# Mutating a minibinder against a bacterial carrier domain-containing protein

The target was a bacterial carrier domain-containing protein.

Target sequence: MTKDDVFAAVKEVILDTLPDLDASLVTPERSLSELGANSVDRAEIVVSSMAALRVKASALELREAKNIGGLVDILHGKTEVRA

Starting binder: KRRRRRRRGSILLKYLKHIKKRIKKSPNYDPEIVRRLDKLIEYVEEYRDGGDDDPFKDPDDDRKVDKILEELFEIMEDMDDFFDILDEVLKAAE

Here is the predicted structure of the unmutated complex.
Amino acid sequence: MTKDDVFAAVKEVILDTLPDLDASLVTPERSLSELGANSVDRAEIVVSSMAALRVKASALELREAKNIGGLVDILHGKTEVRA
Amino acid sequence: KRRRRRRRGSILLKYLKHIKKRIKKSPNYDPEIVRRLDKLIEYVEEYRDGGDDDPFKDPDDDRKVDKILEELFEIMEDMDDFFDILDEVLKAAE
Repeated sequence: MTKDDVFAAVKEVILDTLPDLDASLVTPERSLSELGANSVDRAEIVVSSMAALRVKASALELREAKNIGGLVDILHGKTEVRA
Repeated sequence: KRRRRRRRGSILLKYLKHIKKRIKKSPNYDPEIVRRLDKLIEYVEEYRDGGDDDPFKDPDDDRKVDKILEELFEIMEDMDDFFDILDEVLKAAE
């Protein structure tokens, strides 16, 4: 999968989890907290993204993601190992 | 004010319930973790049912829940059957 494919999948999960969110606000430089995600929302987004991509990432790796772009980078790396 | 759309089936919720079952199968499980997990499941269910207020508005409460979720994610990442559980969760969420 390309990084753009991974971003699109994650963005769709974010919009499903935060339905009042304007889609144009989902950008790589924003954090989930900035978009209004609480701890439950963040956990749902991460689990649903791993499910959609069929990858597994560690909690340590996921904590290194400072924004959506970082999350996408981590998950994209996992798709290339599994592919 | 626009109506909130609810999503079918929470993958997180299904995982939490499955993790709870696995923890309780251990003869030496920590009952406090199960209590925290029950509370977390309740919070997730209440939030998904369209609760009027965000129960995690208080940053201290949100931080405590976030830490519990991180611990649960660490348990999940150590599971060899992570994708088997995912398949069960997705099938149950249909």

All structures and changes in binding described here were computed, not measured.

## Phenylalanine 73 to isoleucine, leucine 86 to isoleucine, aspartate 87 to glutamate

In the starting binder, Phe73 lay against target Val47 and Ala59, Leu86 touched target Ala51, and Asp87 formed a salt bridge with target Arg54. Carrying these mutations, the variant was predicted to bind more weakly, so the starting design remained the parent. It could not be placed reliably on the target. Isoleucine may lack the aromatic ring's reach, although simultaneous mutations obscure the cause.

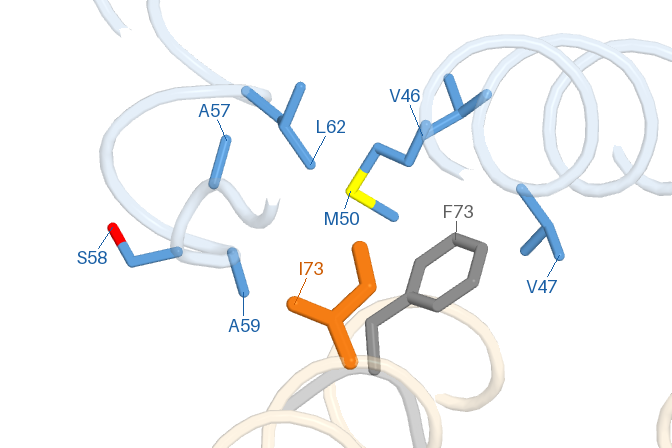
Phenylalanine 73 (gray) to isoleucine (orange), with target residues including Val47 and Ala59 in blue. The close-ups each come from a single predicted structure, whose polar contacts are dashed; the text follows the consensus of the predictions, so the two can differ.

## Glutamate 77 to aspartate, leucine 86 to isoleucine, aspartate 87 to glutamate

Binder Glu77 touched target Ser58 and made a backbone hydrogen bond to target Lys56; Leu86 and Asp87 met target Ala51 and Arg54. Introduced into the parent, the mutations produced a predicted gain in binding and were carried forward.

Ile86 and Glu87 kept their predecessors' contacts, while Asp77 added packing against target Ala59 and a hydrogen bond to its backbone. The shorter acid plausibly positioned its carboxylate better, though it was never tested alone.

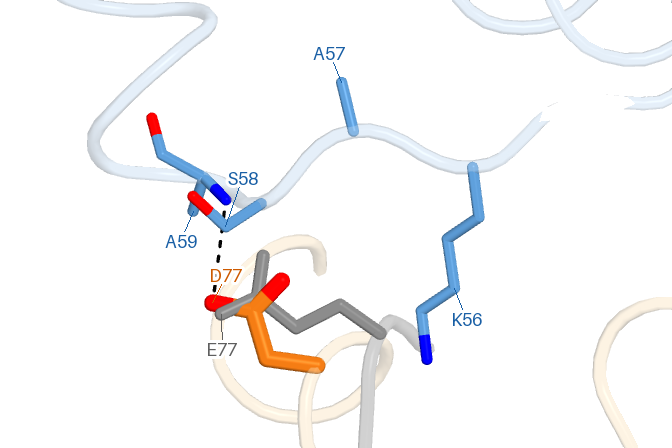
Glutamate 77 to aspartate, beside target Lys56 through Ala59.

## Arginine 2 to alanine, arginine 3 to asparagine, methionine 76 to valine

Both binder arginines grazed target Asp20, and the Met76 backbone hydrogen-bonded to target Lys56. The predicted consequence for complex formation was a large loss, and the parent was kept. No dependable pose emerged, and the sparse original contacts do not explain so large an effect.

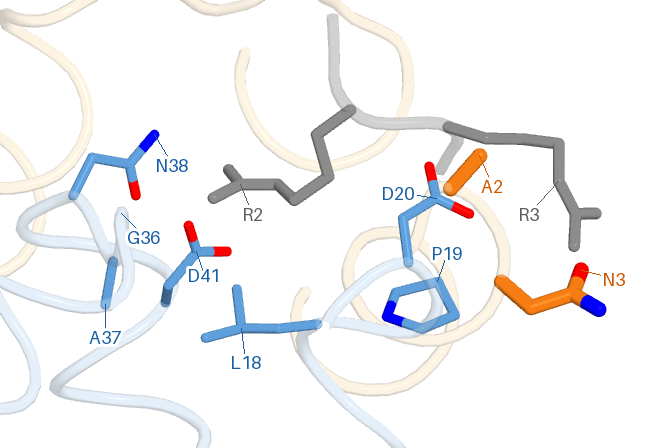
Arginine 2 to alanine and arginine 3 to asparagine, overlaid on the parent's pose near target Pro19 and Asp20.

## Tyrosine 47 to serine, aspartate 66 to histidine, phenylalanine 82 to arginine

Binder Tyr47 touched target Val40 and hydrogen-bonded to target Asp41, Asp66 paired with target Arg42, and Phe82 rested on target Met50 and Lys56. Modeling suggested that the variant lost affinity, and it was dropped. Its placement was uncertain, but removing an acid beside one positive target residue and adding arginine beside another could both be unfavorable.

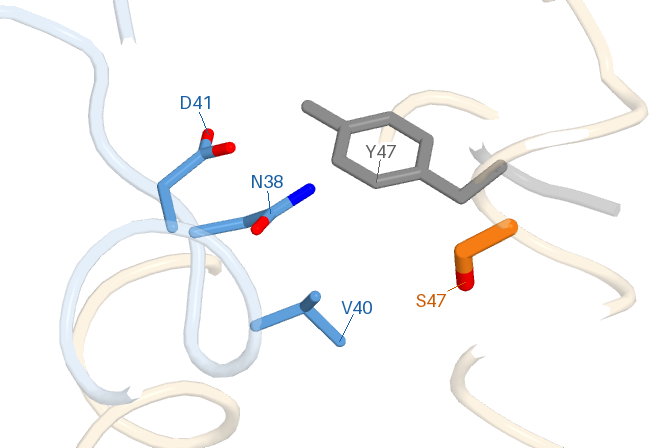
Tyrosine 47 to serine, overlaid on the parent's pose near target Asn38, Val40 and Asp41.

## Tyrosine 15 to glutamine, phenylalanine 73 to arginine, isoleucine 86 to valine

Binder Tyr15 and Phe73 both contacted target Val47. Phe73 also reached target Ala43 and Ala59, and Ile86 met target Ala51. My read of the prediction was a large loss of affinity, so the parent stood. No pose was trustworthy, but polar or charged replacements for two aromatic rings probably suited this nonpolar surface poorly.

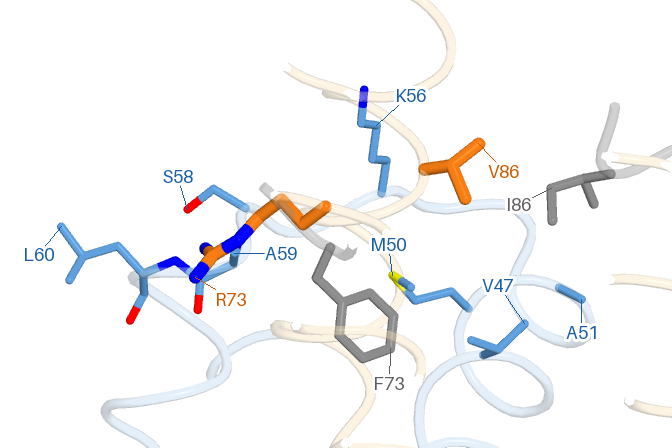
Phenylalanine 73 to arginine and isoleucine 86 to valine, overlaid on the parent's pose near target Val47, Ala51 and Ala59.

## Arginine 2 to alanine, leucine 12 to valine, glutamate 74 to glutamine

Binder Leu12 sat against target Ala43 and Glu44, while Arg2 and Glu74 only brushed target Asp20 and Ala59, respectively. With these mutations, the modeled interaction was weaker than the parent's, and they were discarded. The geometry was unresolved; valine's shorter reach and lower helix propensity are possible causes.

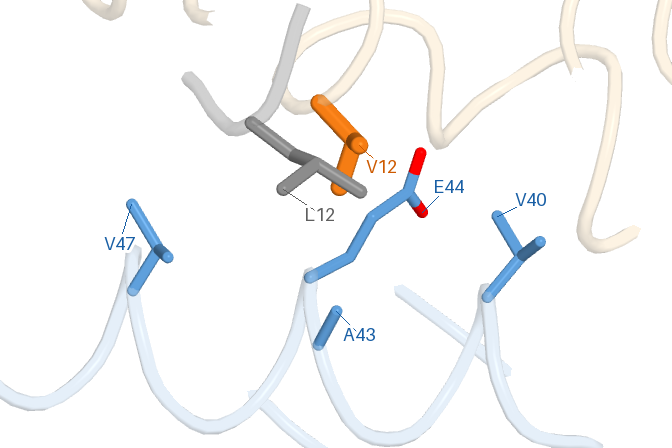
Leucine 12 to valine, near target Ala43 and Glu44.

## Leucine 12 to isoleucine, aspartate 62 to serine, phenylalanine 83 to tryptophan

Binder Leu12 touched target Ala43 and Glu44, Asp62 bonded to target Ser39 and Arg42, and Phe83 lay along target Arg54 through Lys56. Placed in the parent, the mutations produced a computed loss in binding and were not kept. The new contacts were uncertain, but uncharged serine cannot preserve a salt bridge, which may have contributed.

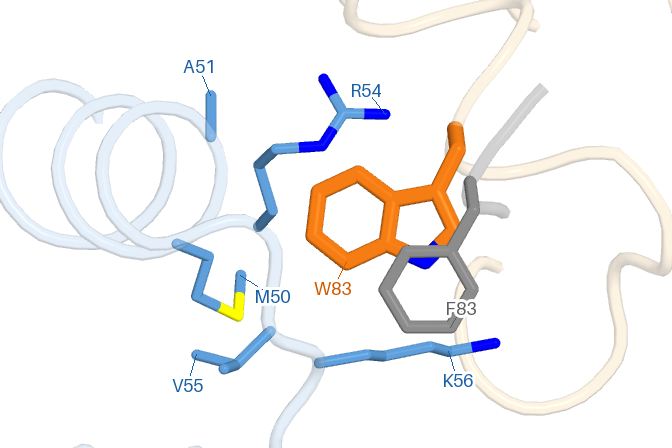
Phenylalanine 83 to tryptophan, near target Arg54, Val55 and Lys56.

## Tyrosine 47 to threonine, aspartate 77 to glutamine, isoleucine 86 to valine

Binder Tyr47 engaged target Val40 and Asp41, Asp77 held target Lys56, Ser58 and Ala59, and Ile86 touched target Ala51. The predicted effect on binding was a loss, leaving the parent in place.

The binder shifted. Val86 still reached target Ala51, but Thr47 and Gln77 only skimmed the surface, suggesting that the lost hydrogen bonds mattered.

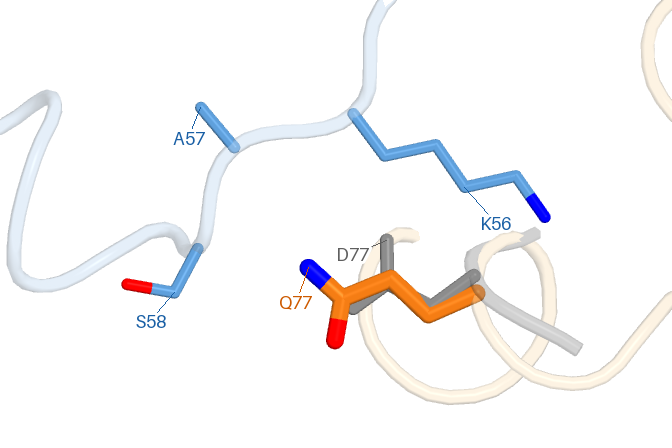
Aspartate 77 to glutamine near target Lys56 through Ser58, with the parent overlaid on the new pose.

## Arginine 7 to glutamate, arginine 48 to tyrosine, phenylalanine 82 to glycine

Binder Arg7 formed salt bridges with target Asp16 and Glu44, Arg48 had no lasting contact, and Phe82 touched target Met50 and Lys56. Modeling suggested that the variant gained affinity, and it became the parent.

Glu7 and Gly82 made little or no contact, but Tyr48 hydrogen-bonded to target Glu44. Elsewhere, binder Asp77 gained a salt bridge to target Lys56. These additions may have outweighed the losses, though no single mutation can be credited.

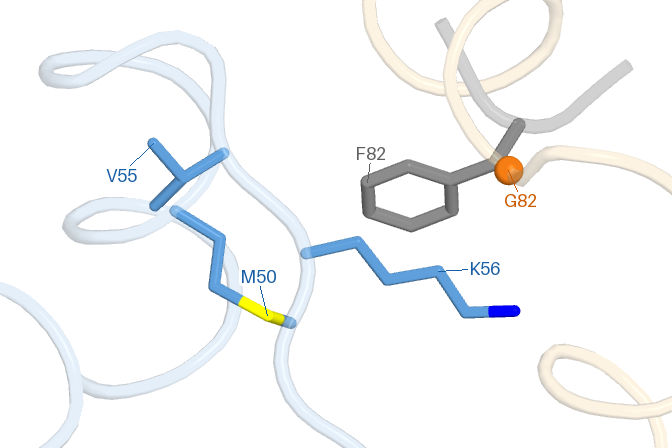
Phenylalanine 82 to glycine, near target Met50, Val55 and Lys56.

## Glutamate 70 to tryptophan, methionine 76 to valine

In the binder's fourth helix, Glu70 formed a salt bridge with target Arg63, while Met76 by now had no persistent contact. I read the prediction as a large gain in affinity, and both mutations were carried forward.

Trp70 lay against target Leu62 and Arg63, while Val76 stayed out of contact. The pose shifted: binder Leu69, Phe73 and Phe83 gained target Val40, Val46 and Val47, respectively, as binder Ser10 and Ile11 lost hydrogen bonds to target Glu44. Broader nonpolar packing probably explains the gain, but an indirect contribution from Val76 cannot be excluded.

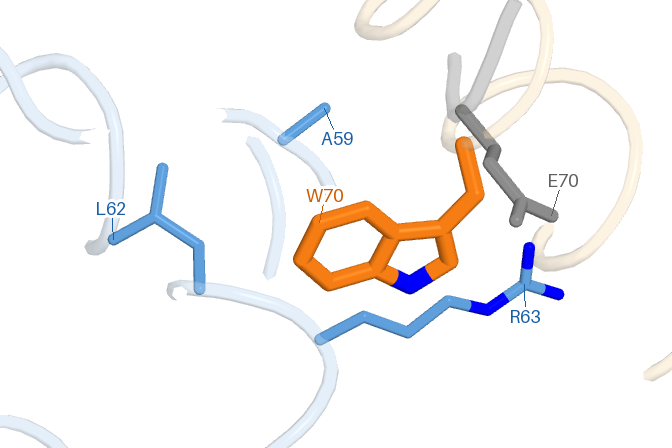
Glutamate 70 to tryptophan, near target Ala59, Leu62 and Arg63.

## Tyrosine 15 to phenylalanine, tyrosine 48 to arginine

Binder Tyr15 now touched target Val40, and Tyr48 no longer had a stable partner. Carrying both mutations, the variant was predicted to bind far more weakly and was set aside.

Phe15 moved to target Val47, and Arg48 made no lasting contact. The earlier hydrogen bonds to target Glu44 returned while binder Leu69 and Phe83 lost packing, suggesting a slide back toward the previous pose.

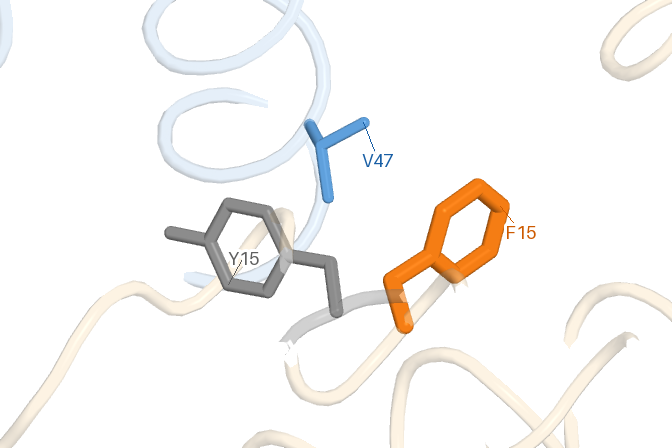
Tyrosine 15 to phenylalanine near target Val47, with the parent overlaid on the new pose.

## Arginine 2 to alanine, arginine 5 to isoleucine, isoleucine 11 to alanine

None of these binder residues consistently touched the target. Introduced into the parent, the mutations produced essentially no change in predicted binding and were not adopted. The replacements also stayed out of contact, which likely explains the tolerance.

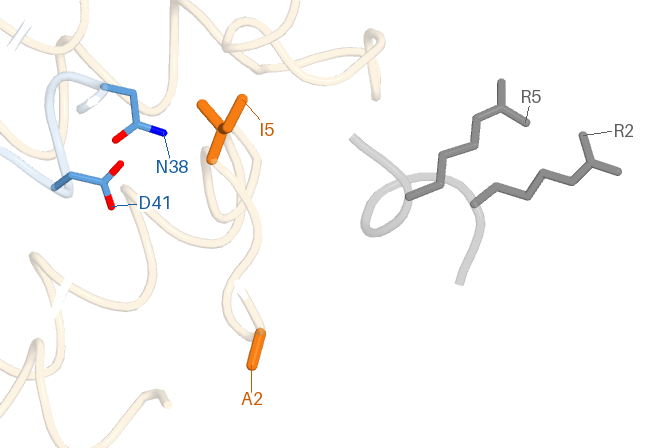
Arginine 5 to isoleucine and arginine 2 to alanine, with target Asn38 and Asp41 and the parent overlaid on the new pose.

## Aspartate 66 to glutamate, glutamate 74 to glutamine, glutamate 87 to aspartate

Binder Asp66 and Glu74 paired with target Arg42 and Arg63, respectively, and Glu87 rested on target Val47 and Ser48. The computed consequence was a large loss of binding, so the parent stayed.

Glu66 kept its salt bridge, Gln74 could not, and Asp87 paired with target Arg54 in a shifted pose. Binder Leu69 and Trp70 lost packing, for which the new salt bridge apparently did not compensate.

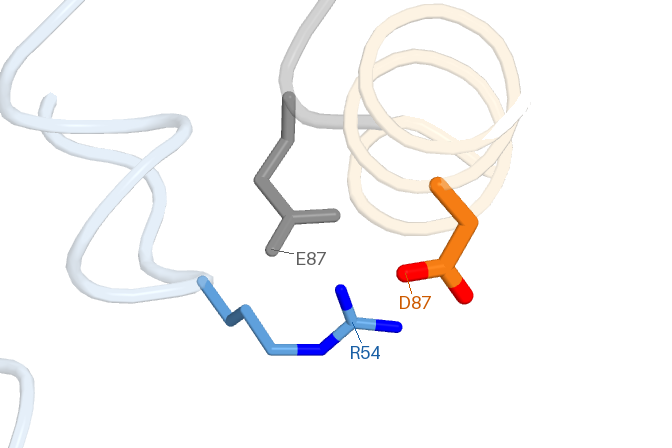
Glutamate 87 to aspartate near target Arg54, with the parent overlaid on the new pose.

## Phenylalanine 56 to glutamine, aspartate 62 to serine, aspartate 66 to histidine

Binder Phe56 covered target Val40, both aspartates paired with target Arg42, and Asp62 also hydrogen-bonded to target Ser39. Modeling suggested a large loss of affinity, and the variant was rejected. No reliable pose was found, but removing both acids from one target arginine is a plausible cause.

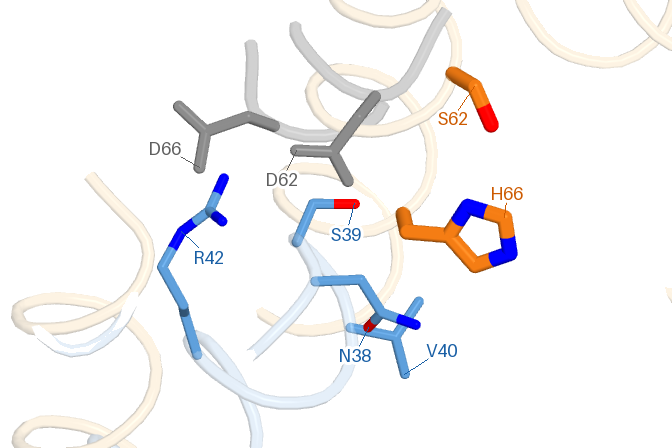
Aspartate 62 to serine and aspartate 66 to histidine, overlaid on the parent's pose near target Ser39 and Arg42.

## Tyrosine 15 to isoleucine, valine 65 to glutamine, leucine 69 to isoleucine

Binder Tyr15 touched target Val40, Val65 touched target Ser39, and Leu69 contacted both plus target Ala43. My read of the model was probably no real difference in affinity, and the parent was retained.

Ile69 preserved the packing, Ile15 disengaged, and Gln65 hydrogen-bonded to target Ser39. Small gains and losses may have canceled.

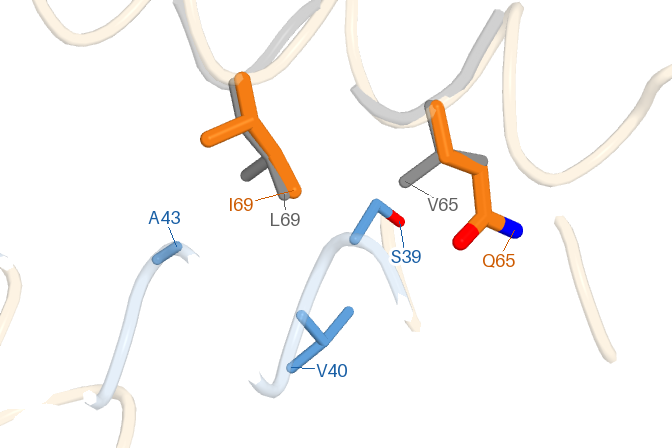
Leucine 69 to isoleucine and valine 65 to glutamine, near target Ser39, Val40 and Ala43.

## Phenylalanine 83 to tryptophan, glutamate 87 to glutamine

In the binder's fifth helix, Phe83 lay against target Val47, Met50 and Lys56, and Glu87 against target Val47 and Ser48. With these mutations, the predicted interaction was far weaker than the parent's, and neither was kept.

Trp83 additionally reached target Ala59 and Leu62, and Gln87 moved to target Ala51. However, binder Asp62 and Phe73 lost packing against target Ser39 and Val46, respectively. The larger ring may have disturbed the fit, though the contacts hardly explain the size of the loss.

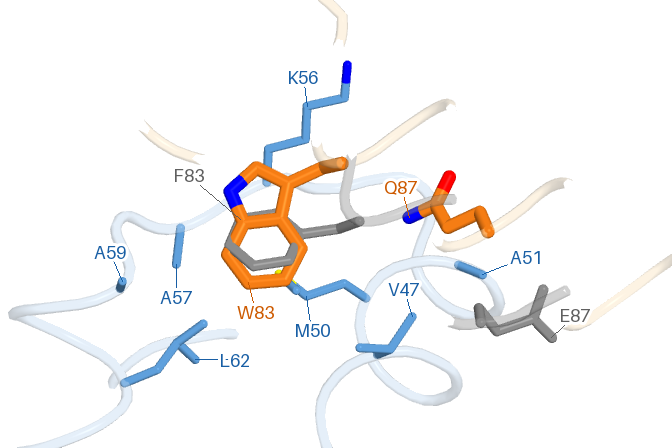
Phenylalanine 83 to tryptophan and glutamate 87 to glutamine, near target Val47, Met50, Ala51 and Leu62.

## Tyrosine 48 to arginine, aspartate 62 to glutamate

Binder Tyr48 had no regular partner, whereas Asp62 engaged target Asn38, Ser39 and Arg42. Added to the parent, the mutations produced a large predicted loss in binding and were discarded.

Glu62 still hydrogen-bonded to target Ser39 but lost the salt bridge, and the pose shifted. The longer acid may have fitted poorly. Yet Arg48, again without contacts, accompanied a shift and a large loss both times it was restored, so it may have acted indirectly.

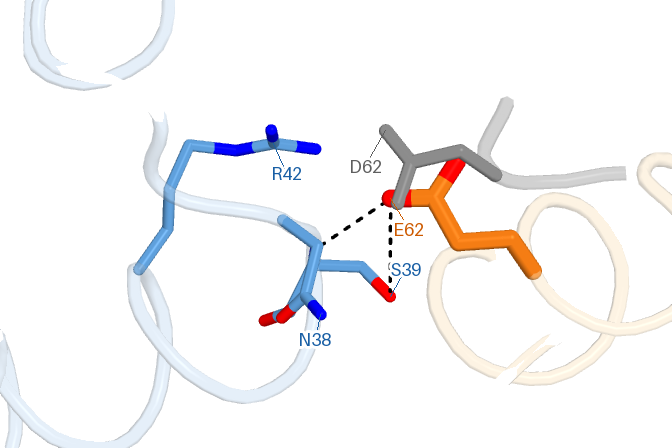
Aspartate 62 to glutamate, near target Asn38, Ser39 and Arg42.

## The best design and what the target wants

The best design came from the variant that added glutamate 70 to tryptophan and methionine 76 to valine. It also inherited Glu7, Tyr48, Asp77, Gly82, Ile86 and Glu87, and was predicted to bind far better than the start.

Final binder: KRRRRRERGSILLKYLKHIKKRIKKSPNYDPEIVRRLDKLIEYVEEYYDGGDDDPFKDPDDDRKVDKILWELFEIVDDMDDGFDIIEEVLKAAE

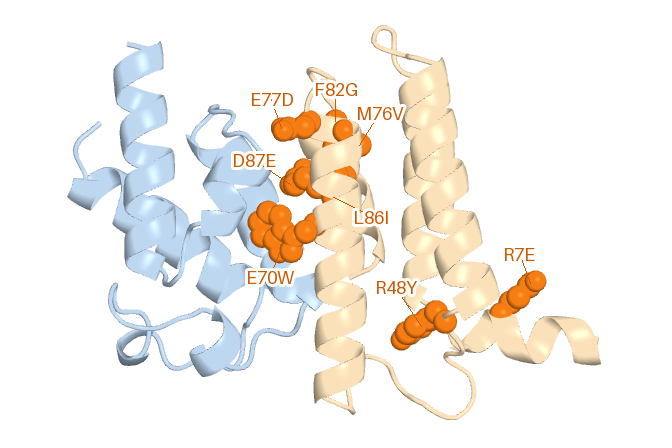
The final complex, with the target pale blue, the binder pale orange and side chains that differ from the start as orange spheres.

The predictions favor a nonpolar center built on the binder's fourth and fifth helices. It uses leucine or isoleucine at 69 against target Val40 and Ala43, tryptophan at 70 against target Leu62 and Arg63, and phenylalanines at 73 and 83 over target Val46, Val47 and Met50.

Around that center, they favor well-placed acids: binder Asp62 and Asp66 at target Arg42, Glu74 at target Arg63, and Asp77 at the backbone of target Ala59. Binder positions 2, 5, 11, 15 and 65 tolerated some substitutions in the final design.

Because mutations came in groups, the warnings are inferences. The predictions discourage neutralizing those acids, making the center polar, enlarging binder Phe83 or restoring binder Arg48. They also disfavor changes, however conservative, that pull the binder's fourth helix off its nonpolar contacts.